Refining a minibinder against a HicB family antitoxin

The target is a type II toxin-antitoxin system HicB family antitoxin from Bacteria candidate phyla.

Target sequence: MTLRTQQFIEKMLGQAEYKLDDSIGEWIGWVDGFPGVYAQGEDVETVRQQLAEVLEEYLFLSFQKKQEVPGFELKILHHAEAN

Starting binder: GEEEEKKLSKEAKEILKEILKNSKSPKAADLILNAMKELPKDDQKALAKVLEKKLPYFKGLLELFLRDPEAMDSPIFQRNFLRQAKKAIKKHSQ

In silico complex, binder last:
């Protein structure tokens, strides 16, 4: 995993939100703006680690399909954008 | 609850029965995912609310789906949903 990819994941994990579901005694975590980046587990640290793995997979699959990732710039997309 | 269950179409009621029949099997995760992808949106919402109450270990995942139903169009969401759901079933079926 590249340094740039690792830095992006750490930035997104800093924006993760967590909620304790008392009915099942488990924590739920997610990252807004990233559909499908969520995890459930016994404590916040476990959930955070799972979110990191999901984000890593999200990047891998997005790169494989050449899809844009919110907040992660691809070289191909840089040359095509006016910003 | 029972009011949301009455709103389900015949198709959705049949799927609910199959999910509950398999509620301690990883198959339930696949059945739920397919339902949230394939059913009409009204059925999706009603089924998710029924499942939240009947299968508490899915409640968090279903609440996140209800916040962003279009997430089911993403293959990444689908793959992660299956992973998290199957893990929850395994933990809570012991």
């Amino acid at each position: 995993m590249t340094l740039r990819t690792q830095q992006f994941i750490e930035k997104m994990l800093g924006q993760a939100e967590y909620k304790l579901d008392d009915s099942i005694g488990e924590w739920i975590g997610w990252v807004d703006g990233f559909p499908g980046v969520y995890a459930q587990g016994e404590d916040v640290e476990t959930v955070r680690q799972q979110l990191a793995e999901v984000l890593e997979e999200y990047l891998f699959l997005s790169f494989q399909k050449k899809q844009e990732v919110p907040g992660f710039e691809l070289k191909i997309l840089h040359h095509a954008e006016a910003n | 609850g029972e009011e949301e269950e009455k709103k389900l179409s015949k198709e959705a009621k049949e799927i609910l029965k199959e999910i509950l029949k398999n509620s301690k099997s990883p198959k339930a995760a696949d059945l739920i995912l397919n339902a949230m992808k394939e059913l009409p949106k009204d059925d999706q919402k009603a089924l998710a609310k029924v499942l939240e109450k009947k299968l508490p270990y899915f409640k968090g995942l279903l609440e996140l789906f209800l916040r962003d139903p279009e997430a089911m169009d993403s293959p990444i969401f689908q793959r992660n949903f299956l992973r998290q759901a199957k893990k929850a079933i395994k933990k809570h079926s012991q």

All structures and changes in binding described here are predicted by computation rather than measured.

Round 1. The starting binder, our first template, receives phenylalanine in place of Ile76, which rests against target Tyr58 and Leu61, and aspartate in place of Asn80, which hydrogen-bonds to the target backbone at Gly36 and Tyr38. With these swaps, predicted affinity falls sharply. No reliable pose emerges. Aspartate cannot donate hydrogen bonds as asparagine does, which may matter, though either swap could be responsible.

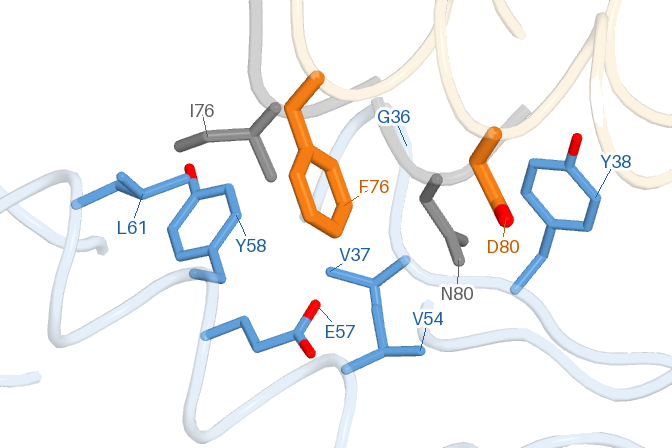
Phenylalanine in place of Ile76 and aspartate in place of Asn80, with old side chains gray, new ones orange, and target residues, including Gly36, Tyr38 and Tyr58, blue. Only one of the repeated predictions is pictured each time, with dashes for its possible hydrogen bonds; some don't hold up in repeat predictions, and the text doesn't count them.

Round 2. Under evaluation are lysine in place of the backbone-binding Asn80 and tyrosine in place of Ala88, which grazes target Gln40. The result is predicted to bind much more loosely than the template. Its placement is uncertain, but a second loss involving Asn80 suggests that its short, neutral amide matters.

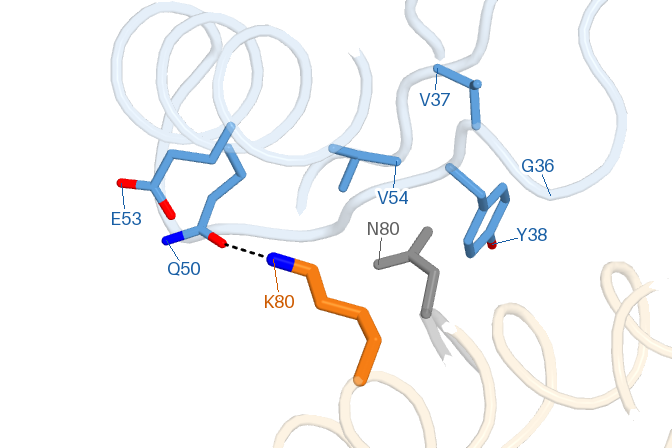
Lysine in place of Asn80, near target Gly36, Tyr38 and Val54.

Round 3. This round puts threonine in place of Leu64, proline in place of Arg67 and leucine in place of Gln84. On the target, Leu64 covers Ile28, Trp30 and Tyr38, Arg67 meets Trp30, and Gln84 hydrogen-bonds to the Gln40 backbone. Given these swaps, affinity is expected to decrease. No dependable contacts are available; reduced hydrophobic cover, a proline-strained helix and a lost hydrogen bond are all possible causes.

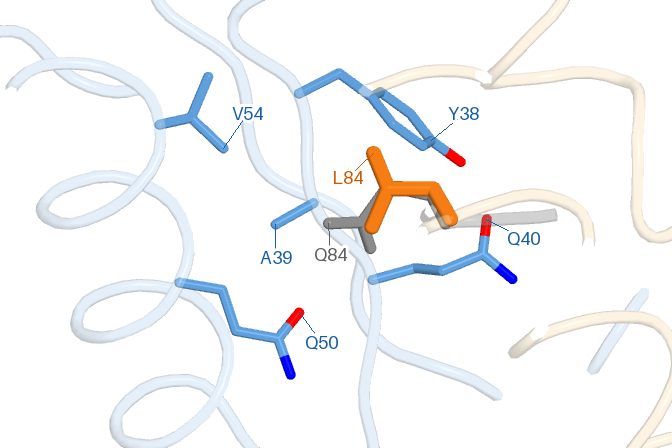
Leucine in place of Gln84, near target Tyr38, Ala39 and Gln40.

Round 4. Alanine goes in place of Pro56, which brushes target Ile24, and glutamine in place of Ile76, which contacts target Tyr58 and Leu61. The variant is predicted to be about as able to bind as the template, which stays. Glutamine keeps both contacts and hydrogen-bonds to target Ser62 and Gln67, so this site seems to tolerate a neutral polar tip.

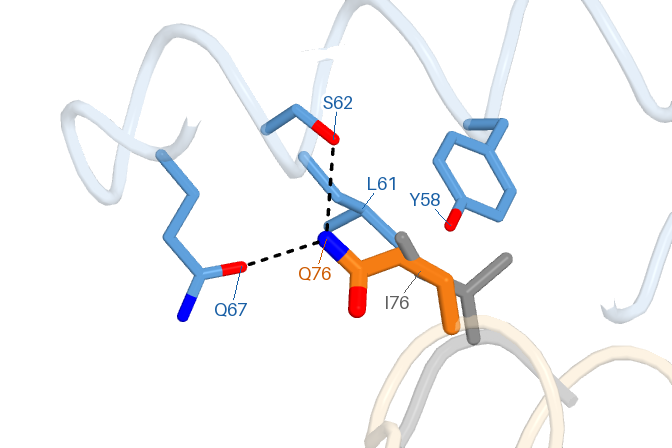
Glutamine in place of Ile76, with target Tyr58, Leu61, Ser62 and Gln67.

Round 5. The swaps are valine in place of Leu61, which touches target Tyr38; lysine in place of Glu63, which pairs with target Lys19; and tryptophan in place of Arg67, which lies against target Trp30. Together they are predicted to impair binding. The pose is unresolved, although turning a salt bridge into a meeting of positive charges plausibly contributes.

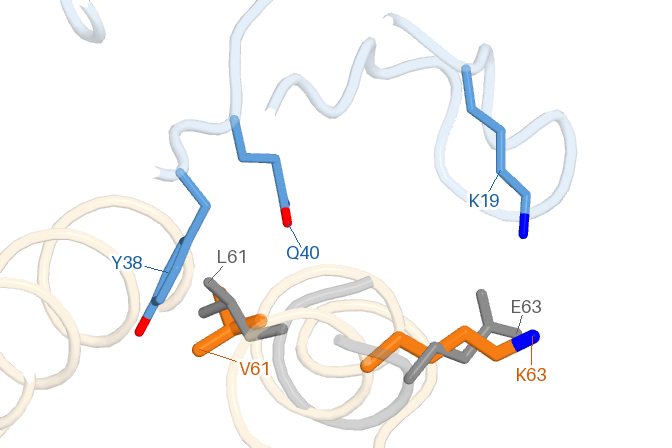
Valine in place of Leu61 and lysine in place of Glu63, overlaid on the template's pose beside target Lys19, Tyr38 and Gln40.

Round 6. The binder takes isoleucine in place of Leu64, which covers target Ile28, Trp30 and Tyr38, and lysine in place of Arg67, which shares Trp30. With this pair, predicted affinity rises greatly, and the variant becomes the template. Ile64 retains both aromatic partners, Lys67 only skims Trp30, and binder Lys91 gains a salt bridge to target Glu42. The sparser local contacts do not explain the gain; the binder may sit slightly differently.

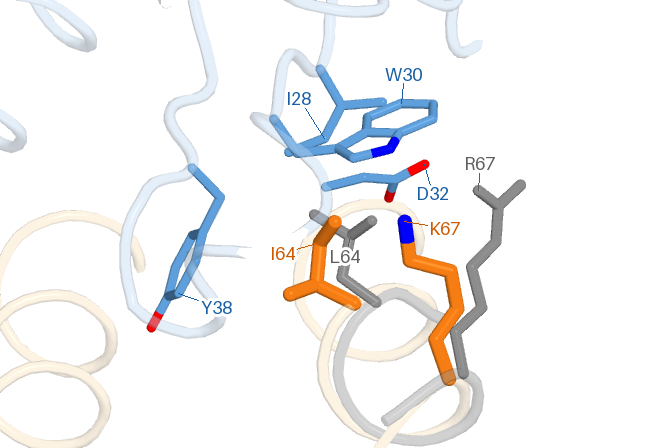
Isoleucine in place of Leu64 and lysine in place of Arg67, with target Ile28, Trp30, Asp32 and Tyr38.

Round 7. Here the test is isoleucine in place of Leu61, next to target Tyr38, with methionine in place of Phe77, next to target Gly36. The modelled result is a looser binder than the template. Ile61 adds target Gln40, and Met77 adds target Pro35 and Tyr58. These extra contacts leave the loss unexplained, though the original shapes may fit better.

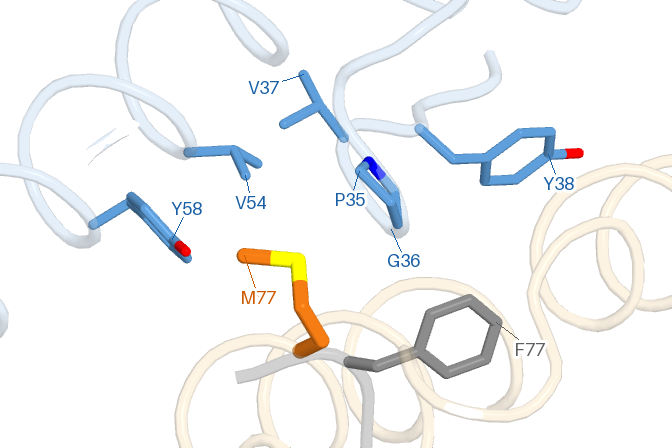
Methionine in place of Phe77, near target Pro35, Gly36 and Tyr58.

Round 8. Phenylalanine stands in place of Gly60, which lightly meets target Asp21 and Ile28, and leucine in place of Asp68, a loop residue grazing target Pro35. In this event, affinity is expected to decrease steeply. Phe60 reaches target Ile28, Trp30 and Tyr38, and Leu68 settles against Pro35. However, binder Ile64 loses Trp30, while binder Lys91 and His92 lose polar bonds to target glutamates. The new ring may wedge the interface apart.

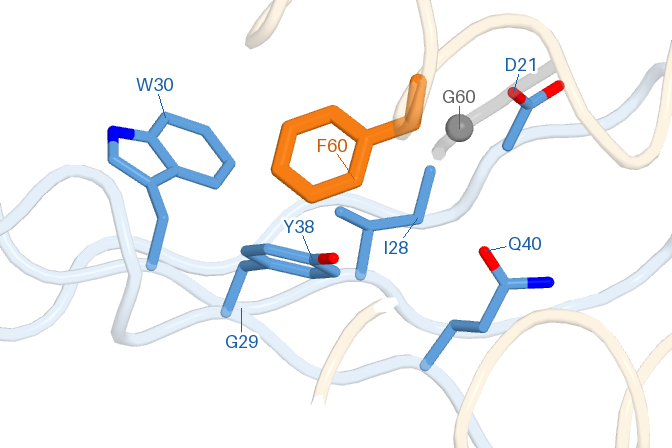
Phenylalanine in place of Gly60, near target Ile28, Trp30 and Tyr38.

Round 9. This variant has threonine in place of Ile64, which contacts target Trp30 and Tyr38, methionine in place of Arg79 and isoleucine in place of Arg83. Both arginines form salt bridges with target Glu57. The swaps are predicted to leave the binder far less able to bind. No trustworthy pose results; removing both charges and putting a polar group beside the target's rings could each be costly.

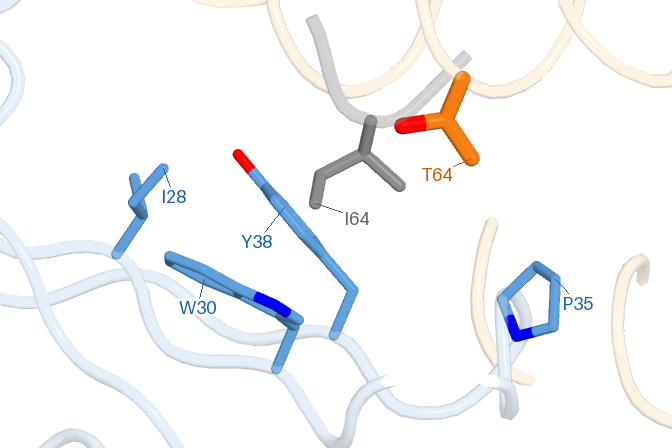
Threonine in place of Ile64, near target Ile28, Trp30 and Tyr38.

Round 10. Alanine goes in place of Phe77, which touches target Gly36; threonine in place of Gln84, which spans target Tyr38 to Gln40; and phenylalanine in place of His92, which hydrogen-bonds to target Glu26. The combination is expected to impair binding. Ala77 makes just a backbone hydrogen bond to Tyr38, Thr84 scarcely reaches the target, and Phe92 keeps its packing without the hydrogen bond. The loss may be spread along this helix.

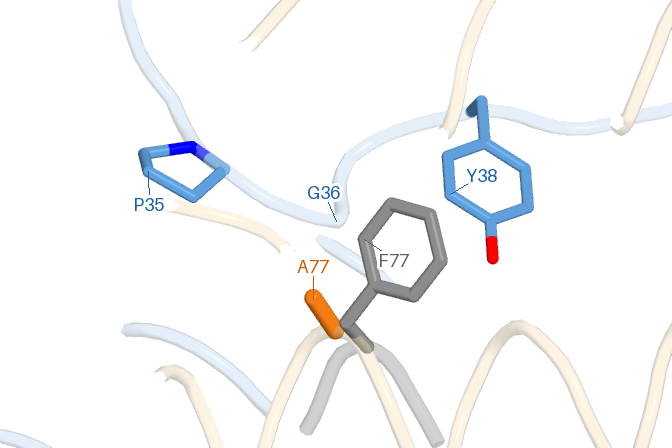
Alanine in place of Phe77, with target Pro35, Gly36 and Tyr38.

Round 11. The template receives glycine in place of Leu61, which leans on target Tyr38, glutamine in place of Lys67 and serine in place of Ala71, which graze target Trp30 and Pro35 respectively. With these swaps, computed affinity falls a long way. Gly61 hardly meets Tyr38, the glutamine finds no lasting partner, and Ser71 stays marginal. Binder Lys59 gains target Asp21 as binder His92 loses target Glu26, suggesting that the binder tilts.

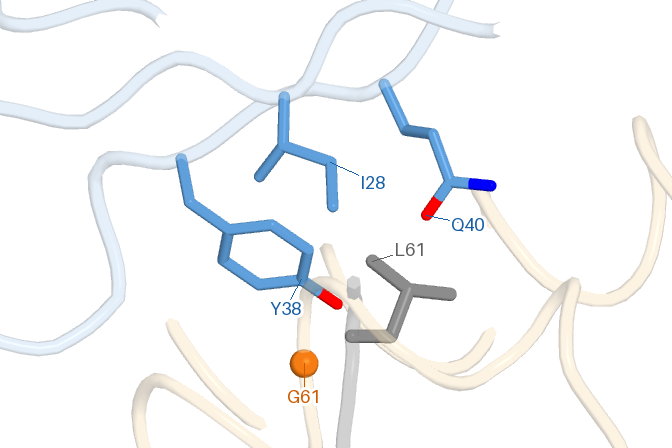
Glycine in place of Leu61, with target Ile28, Tyr38 and Gln40.

Round 12. Being evaluated are valine in place of Leu61, against target Tyr38, glutamate in place of Lys67, near target Trp30, and proline in place of Ala88, near target Gln40. The predicted result is a far looser binder than the template. Val61 still contacts Tyr38, but Glu67 and Pro88 hold nothing steadily. Binder Lys91 and His92 lose bonds to target Glu42 and Glu26, perhaps because proline distorts their helix.

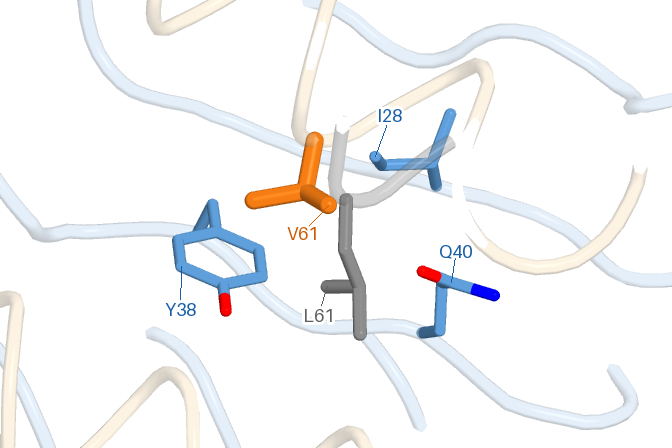
Valine in place of Leu61, with target Ile28, Tyr38 and Gln40.

Round 13. This round puts leucine in place of Phe58, which has no stable target contact; methionine in place of Ile64, which touches target Trp30 and Tyr38; and glycine in place of Ala71, which brushes target Pro35. Given these swaps, affinity is expected to increase, and the variant becomes the template. Met64 keeps both rings and adds target Ile28, while contacts at the other two positions are unchanged. Flexible methionine may follow this surface better, although its effect is not isolated.

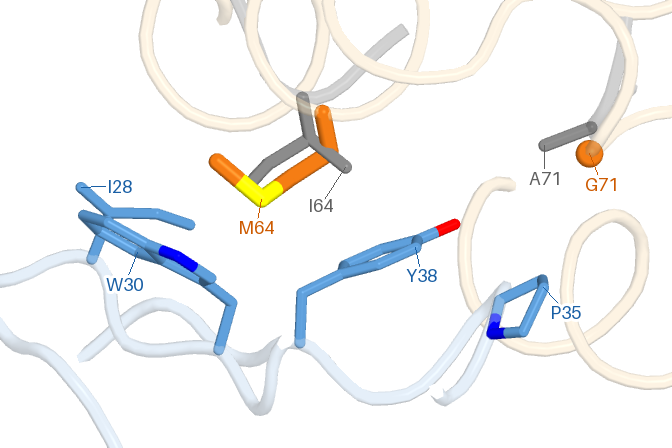
Methionine in place of Ile64 and glycine in place of Ala71, with target Ile28, Trp30, Pro35 and Tyr38.

Round 14. Lysine stands in place of Ile76, which now contacts target Gly36, Glu57, Tyr58 and Leu61, and in place of Arg83, a salt-bridge partner of Glu57. The variant is predicted to be much less able to bind. Lys76 hydrogen-bonds to target Gln67 but gives up Gly36 and Glu57, and Lys83 loses the bridge. Since glutamine appears tolerated at position 76, charge there, or the missing bridge, is a likelier cause than polarity alone.

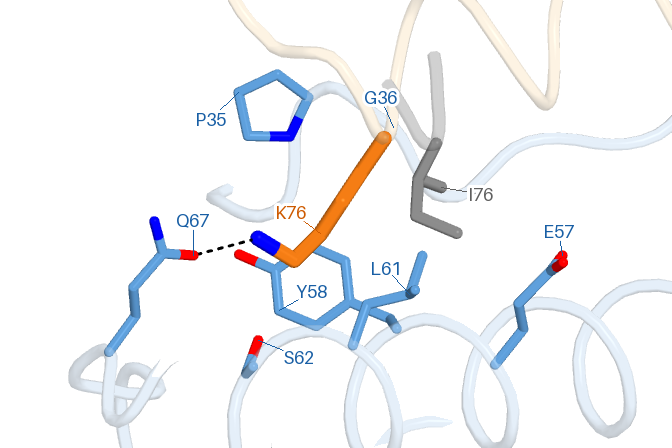
Lysine in place of Ile76, near target Tyr58, Leu61, Ser62 and Gln67.

Round 15. The swaps are serine in place of Gly60, which skims target Ile28 and Gln40; phenylalanine in place of Met64, which covers target Ile28, Trp30 and Tyr38; and methionine in place of Gln84, which bonds to the Gln40 backbone. They are predicted to impair binding severely. Ser60 hydrogen-bonds to target Asp21, Phe64 trades Ile28 for target Gly36 and Val37, and Met84 packs without hydrogen bonding. Binder Tyr57 and Phe77 lose backbone hydrogen bonds, possibly because added bulk separates the chains.

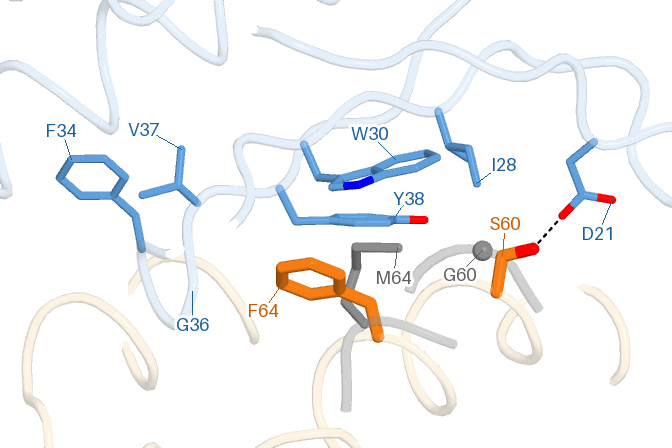
Phenylalanine in place of Met64 and serine in place of Gly60, near target Asp21, Ile28, Trp30 and Tyr38.

Round 16. The binder takes phenylalanine in place of Met64, on the target's Trp30 patch; asparagine in place of Lys67, now paired with target Asp32; and alanine in place of Ile76, against the target's Tyr58 helix. With these swaps, predicted affinity falls. Phe64 misses target Ile28, Asn67 loses the salt bridge, and Ala76 no longer reaches target Gly36 or Leu61. Any of these losses could contribute.

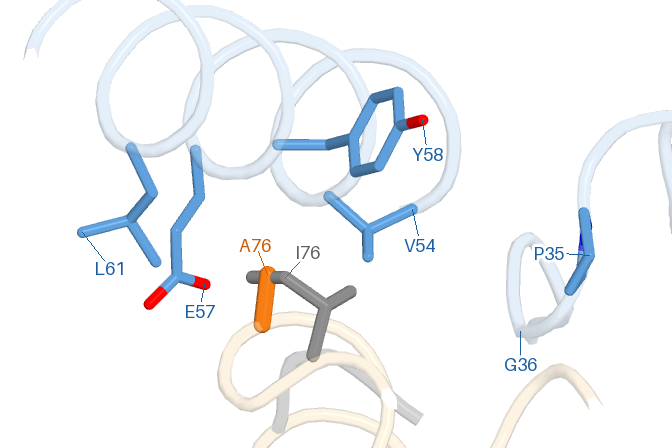
Alanine in place of Ile76, near target Gly36, Glu57, Tyr58 and Leu61.

The best design comes from round 13 and is predicted to bind far better than the start, with a confidently modelled interface. It carries leucine in place of Phe58, methionine in place of Leu64, lysine in place of Arg67 and glycine in place of Ala71.

Final binder: GEEEEKKLSKEAKEILKEILKNSKSPKAADLILNAMKELPKDDQKALAKVLEKKLPYLKGLLEMFLKDPEGMDSPIFQRNFLRQAKKAIKKHSQ

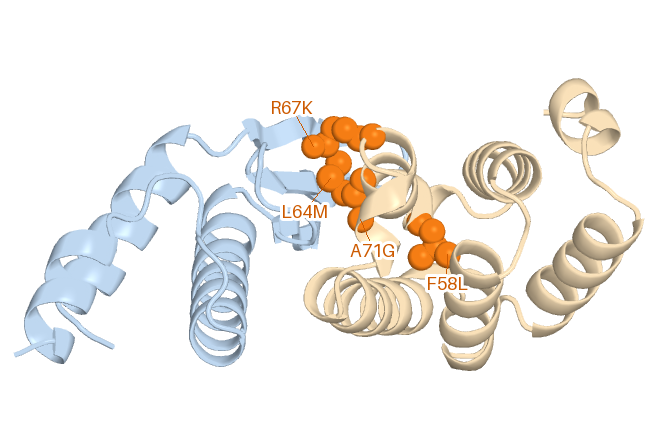
The final complex, with the target pale blue, the binder pale orange and side chains that differ from the start as orange spheres.

The predictions favor a binder that grips this target with two helices. One covers the strand residues Ile28, Trp30 and Tyr38 of the target, using leucine at binder position 61 and a nonaromatic hydrophobic side chain, methionine or isoleucine, at 64. Binder Gly60 appears to leave room, and Lys67 pairs with target Asp32.

On the other helix, they favor an uncharged, medium-sized residue at 76, phenylalanine at 77, and the amides of Asn80 and Gln84 for bonding to the target backbone. Binder Arg79 and Arg83 complement target Glu57, while binder Lys91 and His92 engage target Glu26.

They disfavor added bulk at 60, threonine or phenylalanine at 64, charge at 76 or 80, new prolines within these helices, and hydrophobic replacements for polar partners. Because every round combines swaps, each preference for a single position remains an inference.